Replacements in an antibody Fv against a Chitinophagaceae plasmid stabilization system protein

The target was a plasmid stabilization system protein from Chitinophagaceae, possibly just one domain of it.

Target sequence: MPYKLVYFDEVKQDIKEAKEWYRLQLKGLEKRFAQDIKTTILRLKERPTVHAIRYKNVRIAHPDIFPYAIHFYIDESSQTIVITAITHNSRNPIFSQKRT

Starting Fv, with VH and VL each numbered sequentially: VH: QVQLVQSGAEVKKPGSSVKVSCKASGYTFKLYAIHWVRQAPGQGLEWIGWIFAEINMTEYNEKFKGKATITADESTNTAYMELSSLRSEDTAVYYCARREGGRGLAYWGQGTLVTVSS VL: DIQMTQSPSTLSASVGDRVTITCRSSQSLLDDDGENNLEWYQQKPGKAPKLLIYKASNLASGVPARFSGSGSGTEFTLTISSLQPDDFATYYCFQNFGFKLTFGQGTKVEVK

Backbone model:
Amino acid sequence: MPYKLVYFDEVKQDIKEAKEWYRLQLKGLEKRFAQDIKTTILRLKERPTVHAIRYKNVRIAHPDIFPYAIHFYIDESSQTIVITAITHNSRNPIFSQKRT
Amino acid sequence: QVQLVQSGAEVKKPGSSVKVSCKASGYTFKLYAIHWVRQAPGQGLEWIGWIFAEINMTEYNEKFKGKATITADESTNTAYMELSSLRSEDTAVYYCARREGGRGLAYWGQGTLVTVSS
Amino acid sequence: DIQMTQSPSTLSASVGDRVTITCRSSQSLLDDDGENNLEWYQQKPGKAPKLLIYKASNLASGVPARFSGSGSGTEFTLTISSLQPDDFATYYCFQNFGFKLTFGQGTKVEVK
Repeated sequence: MPYKLVYFDEVKQDIKEAKEWYRLQLKGLEKRFAQDIKTTILRLKERPTVHAIRYKNVRIAHPDIFPYAIHFYIDESSQTIVITAITHNSRNPIFSQKRT
Repeated sequence: QVQLVQSGAEVKKPGSSVKVSCKASGYTFKLYAIHWVRQAPGQGLEWIGWIFAEINMTEYNEKFKGKATITADESTNTAYMELSSLRSEDTAVYYCARREGGRGLAYWGQGTLVTVSS
Repeated sequence: DIQMTQSPSTLSASVGDRVTITCRSSQSLLDDDGENNLEWYQQKPGKAPKLLIYKASNLASGVPARFSGSGSGTEFTLTISSLQPDDFATYYCFQNFGFKLTFGQGTKVEVK
């Protein structure tokens, strides 16, 4: 059984803000950001445990191009991957850690 | 107080190369693309290309592919543009510029005159 | 690549005149958010260009109200409602639709 994906409500805003930033810098760059995130999420669904736990029960996956971190944990009892945050690597991570 | 300060004027011989620098201050350098624009004497503005250091991405006007190479050094907050195989038609003022988000190129360097003569 | 064509190339005018400059793009600059990715720049001899208008019609900070931009899609206009001595300069349109950007060839506004 493949893992199910569930997102914290805040992740929608995380993606919206990042896309808006890149779009304002160079039109079309937001689409490349979105594809990089999508590709990374598909990879972490296949092998989520190759990503080490970084804090509490949360693991981090990194996109190939954009300097972001995809924060997630695994609920093995429900076979669910829970995406908790998508954050810029240079920003303060305290806000994403407080979500969990 | 975003500032872009460019290197000084250069006089070069045909066939040589030149590297123009653009030192940025007053903002987080890697988070914004730096654009390069040229203006030959008595002529209009031409966009050369941009670099976005955060993602190590560049884009060039096709006219300048193979002529210009744009790089950045995050440790010194400096963008560079190198022109190779210089010819007399490469004589121009070269500007670096940065966008104010979706509001266009609001910040410009002072320009660097590159003169190519024998 | 998107081609940008300005008209006229040179314009002779007097202080107080209404001045109109036209810019045409080879492709629509209207994006899927409804914004026109067209800017206008002013340049005086020996100086870097100055941003006047962004998104076809929005005045940049500190730009006098006598400047206005209009148009959509492939045709755009810069208007100076009452030309002042400080407005004798060269004006460029500039498209920022996508990753490859293009200036128009410029329009010189000079004293009649």

All structures and binding effects described here were predicted by computation, and none was measured.

Round 1. With VL glycine 98 to proline, predicted affinity stayed about level. This CDR-L3 position only grazed target Lys27, whether as glycine or proline, although VH Met57 picked up a contact with target Arg32. The loop apparently tolerated a more rigid backbone without profiting from it, and Gly98 stayed.

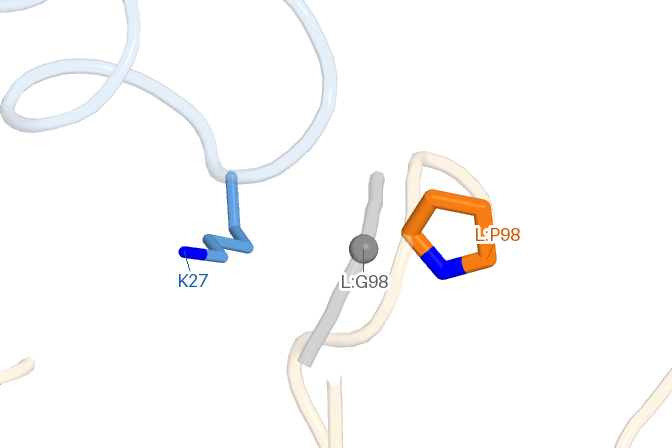
VL glycine 98 to proline near target Lys27, with the old side chain in gray, the new one in orange and target residues in blue. In every panel, a dashed line is a polar contact in that particular model; the description keeps to bonds found in a majority of the models.

Round 2. Against the best design so far, the VL phenylalanine 97 to leucine variant won on predicted affinity. Neither side chain made lasting contact with the target, so the contacts did not explain the gain. A smaller residue may have let CDR-L3 settle differently, but that is a guess. Leu97 was carried forward.

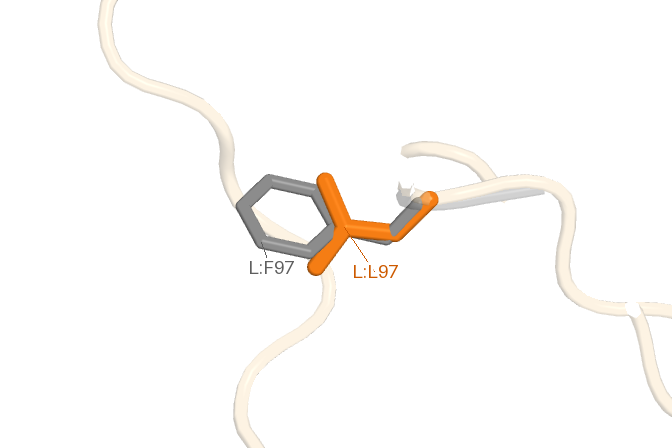
VL phenylalanine 97 to leucine, with no target residue near enough to be drawn.

Round 3. For VL glycine 98 to alanine, the predicted verdict on binding was unfavorable. Alanine brushed target Lys27 just as glycine had, leaving no visible cause. Since proline had been tolerated in the starting design, a simple need for glycine's flexibility seemed unlikely. The replacement was dropped.

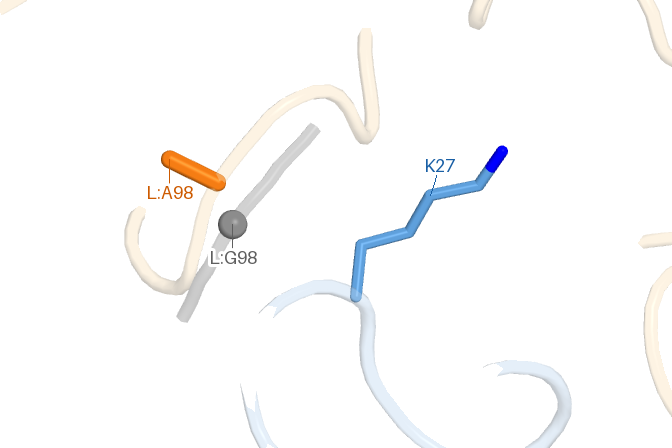
VL glycine 98 to alanine beside target Lys27.

Round 4. VH leucine 31 to glycine, VL glycine 98 to proline and VL phenylalanine 99 to proline together gave weaker computed binding. In CDR-L3, Phe99 had rested against target Leu26, Gly28, Leu29 and Arg32, while Pro99 held no lasting contact. Pro98 now lay against target Leu26 and Lys27, and VH position 31 in CDR-H1 stayed marginal, losing a faint touch on target His88. The vacated surface at VL 99 was a plausible cause, though the combination prevented a firm assignment. None of these replacements was kept.

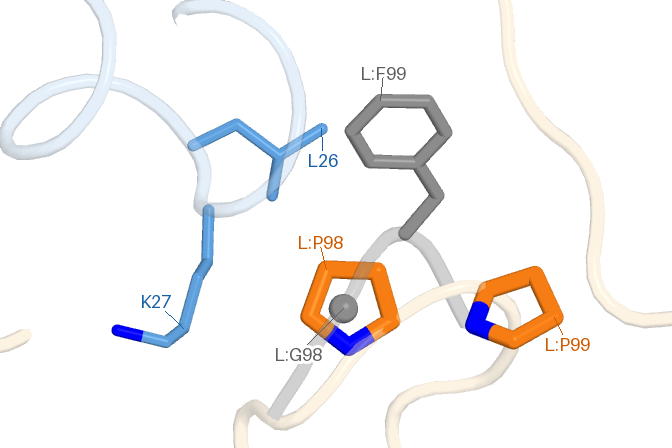
VL phenylalanine 99 to proline and glycine 98 to proline near target Leu26 and Lys27, with the old binder laid onto the new pose.

Round 5. Under VH phenylalanine 52 to threonine, predicted affinity fell sharply. The CDR-H2 phenylalanine had packed against target Tyr22, Gln25 and Leu29, and with threonine the complex could not be modelled reliably. A short, partly polar side chain probably could not cover the surface that the aromatic ring had buried. Phe52 stayed.

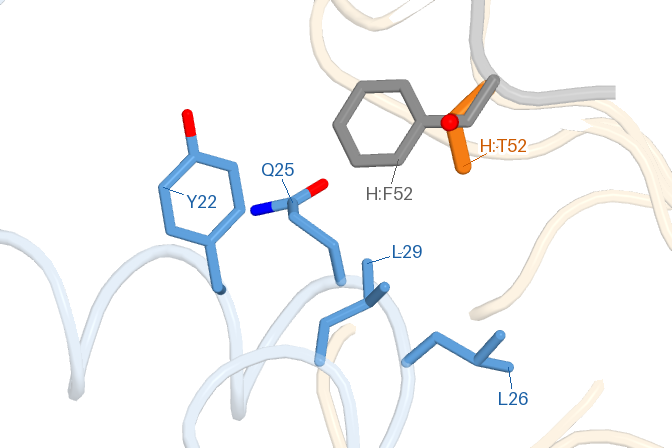
VH phenylalanine 52 to threonine, with target Tyr22, Gln25, Leu26 and Leu29.

Round 6. The VH alanine 33 to glycine variant lost to the best design so far on predicted affinity. Ala33 in CDR-H1 had lightly touched target Leu26. Glycine grazed target Gln25 instead, and VL Leu101 came into contact with target Leu26. Removing the methyl group may have loosened the local fit or made the backbone too mobile, so even a light contact could have mattered. Alanine was retained.

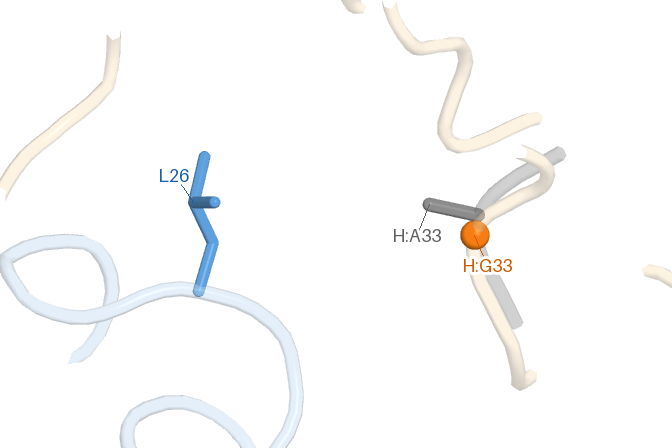
VH alanine 33 to glycine next to target Leu26.

Round 7. Looking at VH glutamate 54 to phenylalanine, the prediction was strongly unfavorable. From CDR-H2, the glutamate had hydrogen bonded to target Tyr22 and His88 and leaned on target Pro67. The variant yielded no trustworthy pose. Phenylalanine has no carboxylate to accept those bonds, which was the likely problem, and Glu54 stayed.

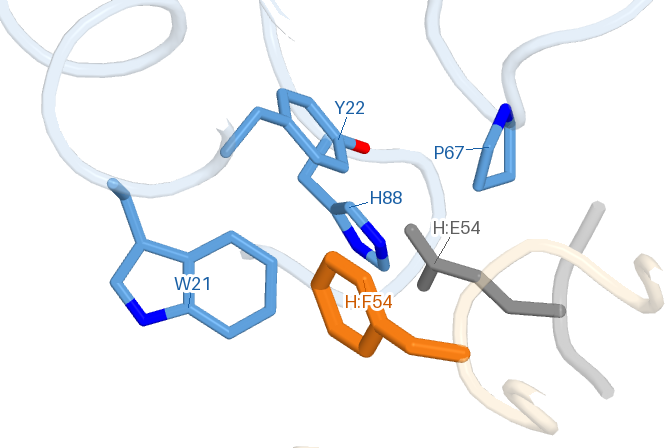
VH glutamate 54 to phenylalanine, with target Trp21, Tyr22, Pro67 and His88.

Round 8. Computed binding for VL phenylalanine 99 to tyrosine was much weaker. Tyrosine still lay against target Gly28, Leu29 and Arg32 and even added a hydrogen bond to the Gly28 backbone, but it lost target Leu26. Burying a hydroxyl may have cost more than the bond repaid, although the contacts accounted poorly for so large a drop. The replacement was discarded.

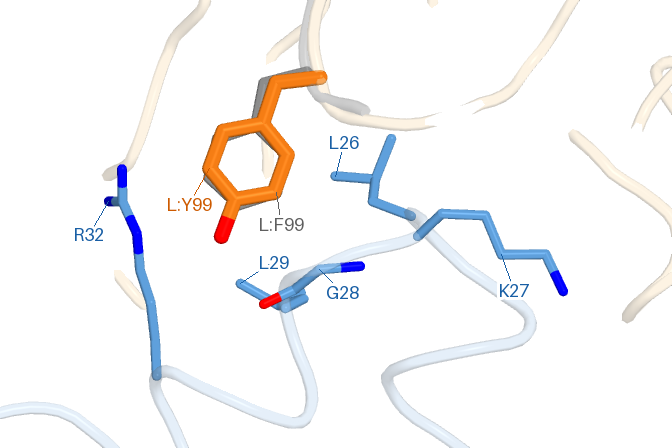
VL phenylalanine 99 to tyrosine beside target Leu26, Lys27, Gly28, Leu29 and Arg32.

Round 9. With VL phenylalanine 99 to glycine, predicted affinity dropped steeply. The side chain that had covered target Leu26, Gly28, Leu29 and Arg32 was gone, and no dependable pose emerged. Taken with the tyrosine result, this suggested that the site needed nonpolar bulk. Glycine was not adopted.

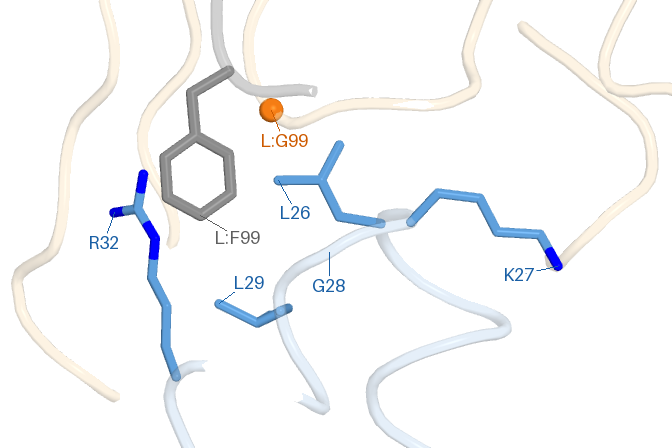
VL phenylalanine 99 to glycine, with target Leu26 through Leu29 and Arg32.

Round 10. Against the best design so far, VH isoleucine 55 to glutamine lost heavily on predicted affinity. This CDR-H2 isoleucine had sat on a hydrophobic patch formed by target Leu29, Ile65 and Phe66, and the glutamine variant could not be placed with confidence. An amide would presumably give up its water there without finding a polar partner. Ile55 stayed.

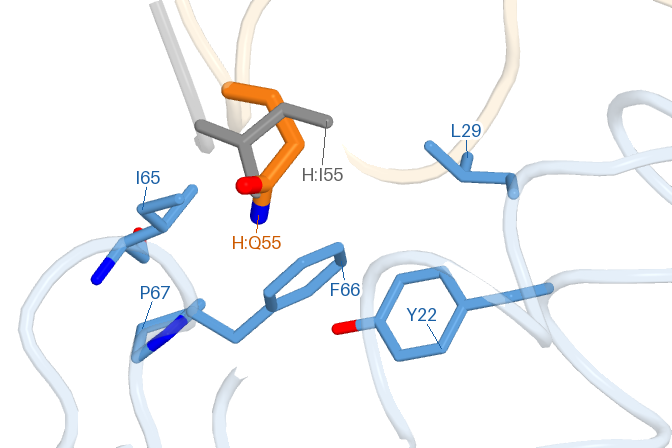
VH isoleucine 55 to glutamine, with target Tyr22, Leu29, Ile65, Phe66 and Pro67.

Round 11. For VL glutamate 35 to aspartate, the predicted verdict was neutral. Glu35 in CDR-L1 had formed salt bridges with target Arg23 and Lys27, while the shorter aspartate reached only Lys27. Exposed salt bridges compete with water and often contribute little, which could explain why losing Arg23 made no clear difference. Glutamate remained.

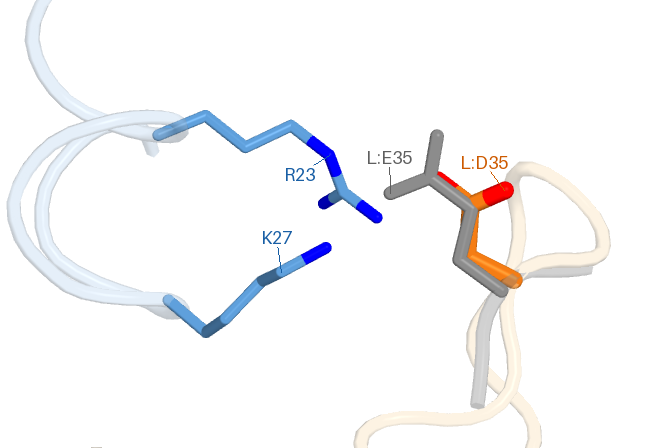
VL glutamate 35 to aspartate near target Arg23 and Lys27.

Round 12. Computed binding for VL aspartate 33 to lysine was tighter. The CDR-L1 aspartate had formed a salt bridge with target Arg23. Lysine still packed against that arginine but paired its charge with target Glu20, while VL Asp32 lost a salt bridge to target Lys31. In a loop crowded with acidic residues, a positive charge may have eased internal repulsion as well as finding a new partner. Lys33 was carried forward.

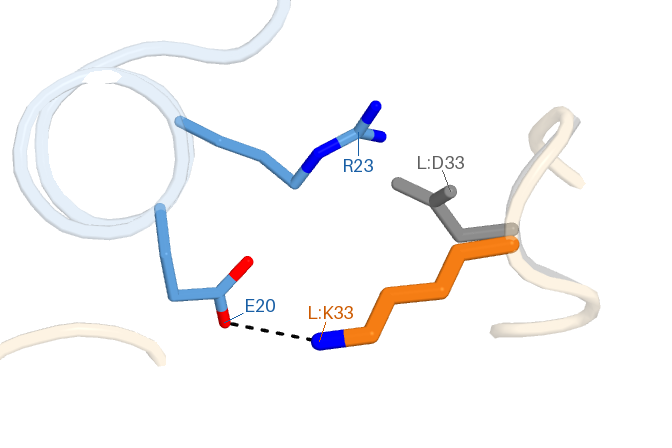
VL aspartate 33 to lysine beside target Glu20 and Arg23.

Round 13. Under VH glutamate 54 to phenylalanine, now in the design carrying VL Lys33, predicted affinity fell a long way. This time a pose was obtained, with the ring against target Trp21, Tyr22 and His88. The hydrogen bonds to Tyr22 and His88 and the contact with target Pro67 were gone, and VH Ile55 lost target Ile65. Aromatic packing appeared to be a poor substitute for the glutamate's polar interactions, so Glu54 was kept.

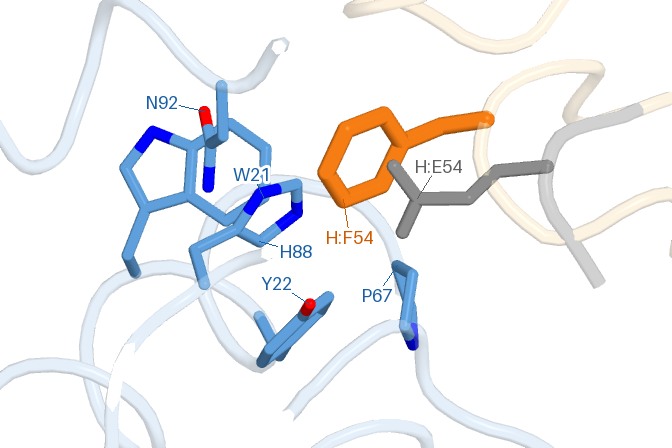
VH glutamate 54 to phenylalanine among target Trp21, Tyr22, Pro67, His88 and Asn92.

Round 14. A variant combining VH tyrosine 32 to threonine, VL asparagine 37 to serine and VL phenylalanine 99 to leucine beat the best design so far on predicted affinity. In CDR-H1, Tyr32 had packed on target Trp21 and Gln25, whereas threonine only skimmed Gln25, and VH Leu31 and Phe52 gained contact with Trp21. In CDR-L1, Ser37 preserved the asparagine's hydrogen bond and packing with target Lys27. Leu99 kept target Gly28, Leu29 and Arg32 but let go of Leu26, so losing Leu26 was unlikely to be the whole explanation for the earlier tyrosine result. Smaller side chains may have allowed a closer overall fit, but no single replacement could be credited. All three were carried forward.

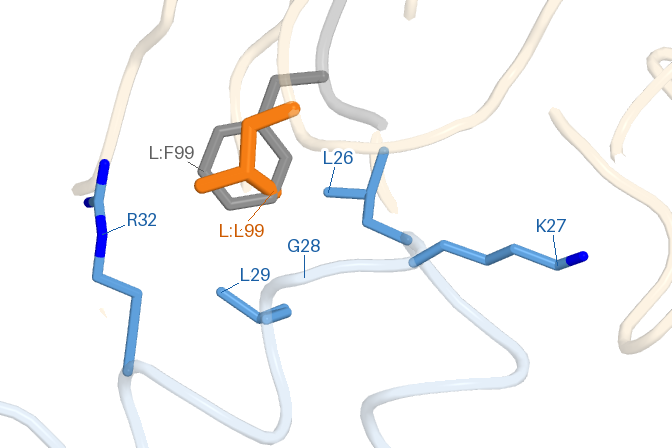
VL phenylalanine 99 to leucine against target Leu26, Lys27, Gly28, Leu29 and Arg32.

Round 15. Looking at VL serine 37 to phenylalanine, the predicted effect on binding was unfavorable. The ring still touched target Lys27 but could not hydrogen bond to it. VL Glu35 also lost its salt bridge to that lysine, and VL Lys55 came close to the like-charged target Arg23. The bulky ring probably disturbed the polar network around Lys27, and Ser37 stayed.

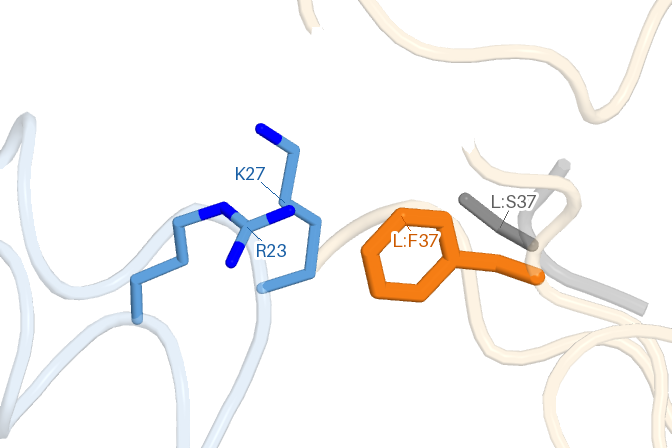
VL serine 37 to phenylalanine near target Arg23 and Lys27.

Round 16. VH leucine 31 to arginine, VH glutamate 54 to aspartate and VL serine 37 to aspartate together gave far weaker computed binding. Arg31 lay against target Trp21 as leucine had, and VL Asp37 formed a salt bridge with target Lys27. The shorter VH Asp54 kept its hydrogen bond to target His88 but no longer reached Tyr22 or Pro67. Elsewhere, VH Phe52 lost target Trp21 and the CDR-L1 salt bridges to target Arg23 shifted. Reduced reach at VH 54 was a reasonable suspect, but it was not tested alone. The set was dropped.

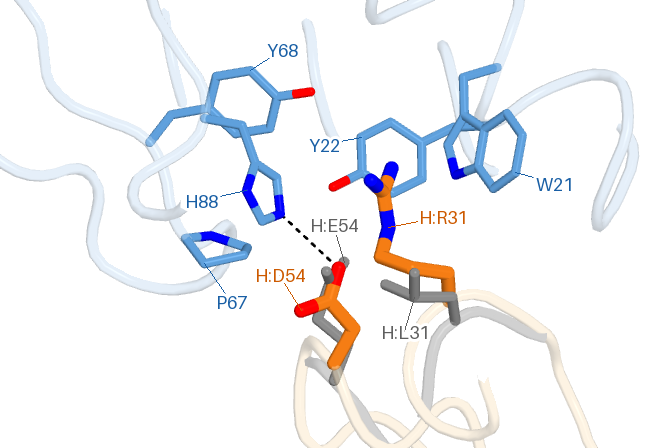
VH glutamate 54 to aspartate and leucine 31 to arginine, with target Trp21, Tyr22, Pro67, Tyr68 and His88.

Round 17. Under VH leucine 31 to methionine, VH isoleucine 55 to leucine and VL glycine 98 to arginine, predicted affinity hardly moved. Met31 preserved the contact with target Trp21, Leu55 preserved those with target Leu29 and Phe66, and Arg98 only grazed target Lys27. The VH swaps retained hydrophobic character, which may be why the set was tolerated even though VH Glu54 lost its hydrogen bond to target Tyr22. None was adopted.

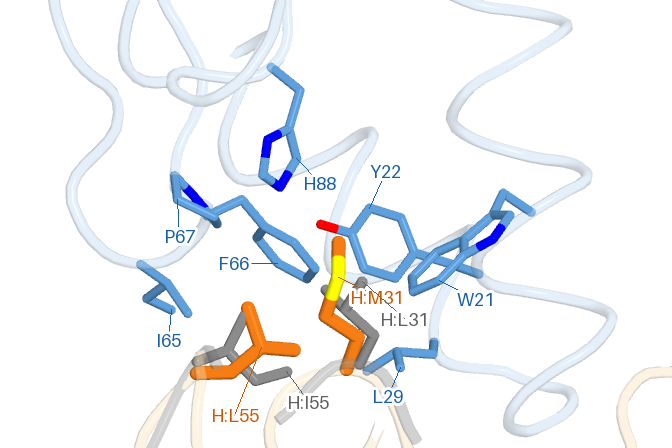
VH isoleucine 55 to leucine and leucine 31 to methionine, with target residues including Trp21, Leu29, Ile65 and Phe66.

Round 18. The VL glycine 98 to methionine variant roughly tied the best design so far on predicted affinity. Where glycine had skimmed target Lys27, methionine reached target Lys31, and VL Leu99 gained a backbone-to-backbone hydrogen bond with Lys27. These additions brought no clear benefit, perhaps because they lay at the edge of the interface. Gly98 stayed.

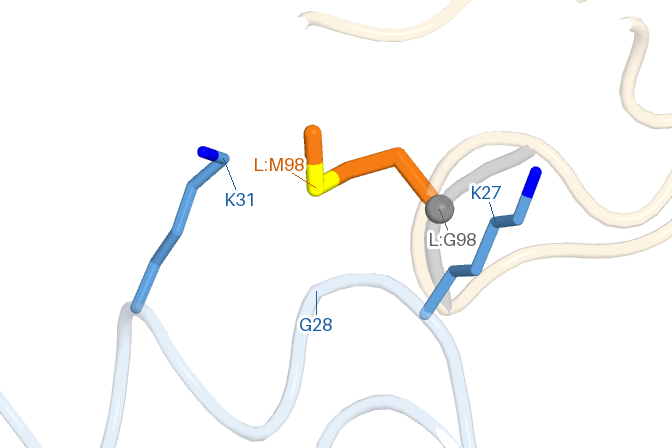
VL glycine 98 to methionine near target Lys27, Gly28 and Lys31.

The best design overall came from round 14. It carried VH Thr32 and VL Lys33, Ser37, Leu97 and Leu99, and was predicted to bind far better than the starting Fv, with moderate confidence in the modelled interface.

Final sequence: VH: QVQLVQSGAEVKKPGSSVKVSCKASGYTFKLTAIHWVRQAPGQGLEWIGWIFAEINMTEYNEKFKGKATITADESTNTAYMELSSLRSEDTAVYYCARREGGRGLAYWGQGTLVTVSS VL: DIQMTQSPSTLSASVGDRVTITCRSSQSLLDDKGENSLEWYQQKPGKAPKLLIYKASNLASGVPARFSGSGSGTEFTLTISSLQPDDFATYYCFQNLGLKLTFGQGTKVEVK

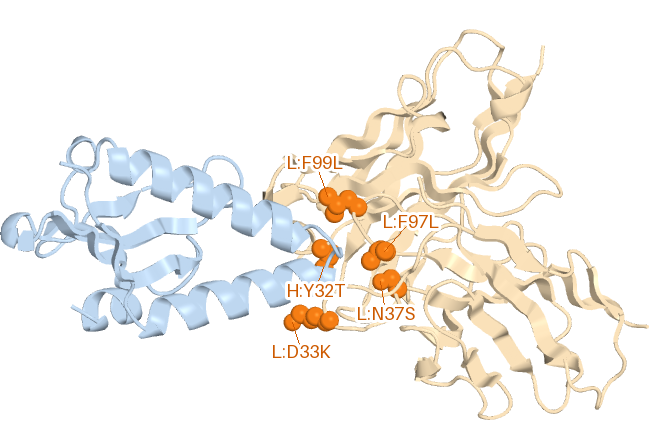
The whole final complex, with the target in pale blue, the binder in pale orange and side chains that differ from the start as orange spheres.

For this target, the predictions favored a binder that covered the helix, loop and helix running from Glu20 to Arg32, with CDR-H2 carrying much of the interface. They favored an aromatic ring at VH 52 against target Trp21, Tyr22, Gln25 and Leu29, a glutamate at VH 54 reaching target His88 and Tyr22, and a branched hydrophobic residue at VH 55 on target Leu29 and Phe66. Alanine was preferred to glycine at VH 33, beside target Leu26.

On the VL side, the predictions favored a nonpolar leucine or phenylalanine at 99 over target Gly28, Leu29 and Arg32, and a small hydrogen-bonding residue at 37, with acidic neighbors, for target Lys27. Leucine at VL 97 helped without direct contact. Lysine at VL 33 also helped, though the final model placed it by target Arg23 without the Glu20 salt bridge, leaving the reason uncertain. Nothing tried at VL 98 improved on glycine.

The predictions argued against threonine at VH 52, glutamine at VH 55, phenylalanine at VH 54 or VL 37, and glycine or tyrosine at VL 99. An added hydrogen bond or salt bridge was not enough by itself to signal tighter predicted binding.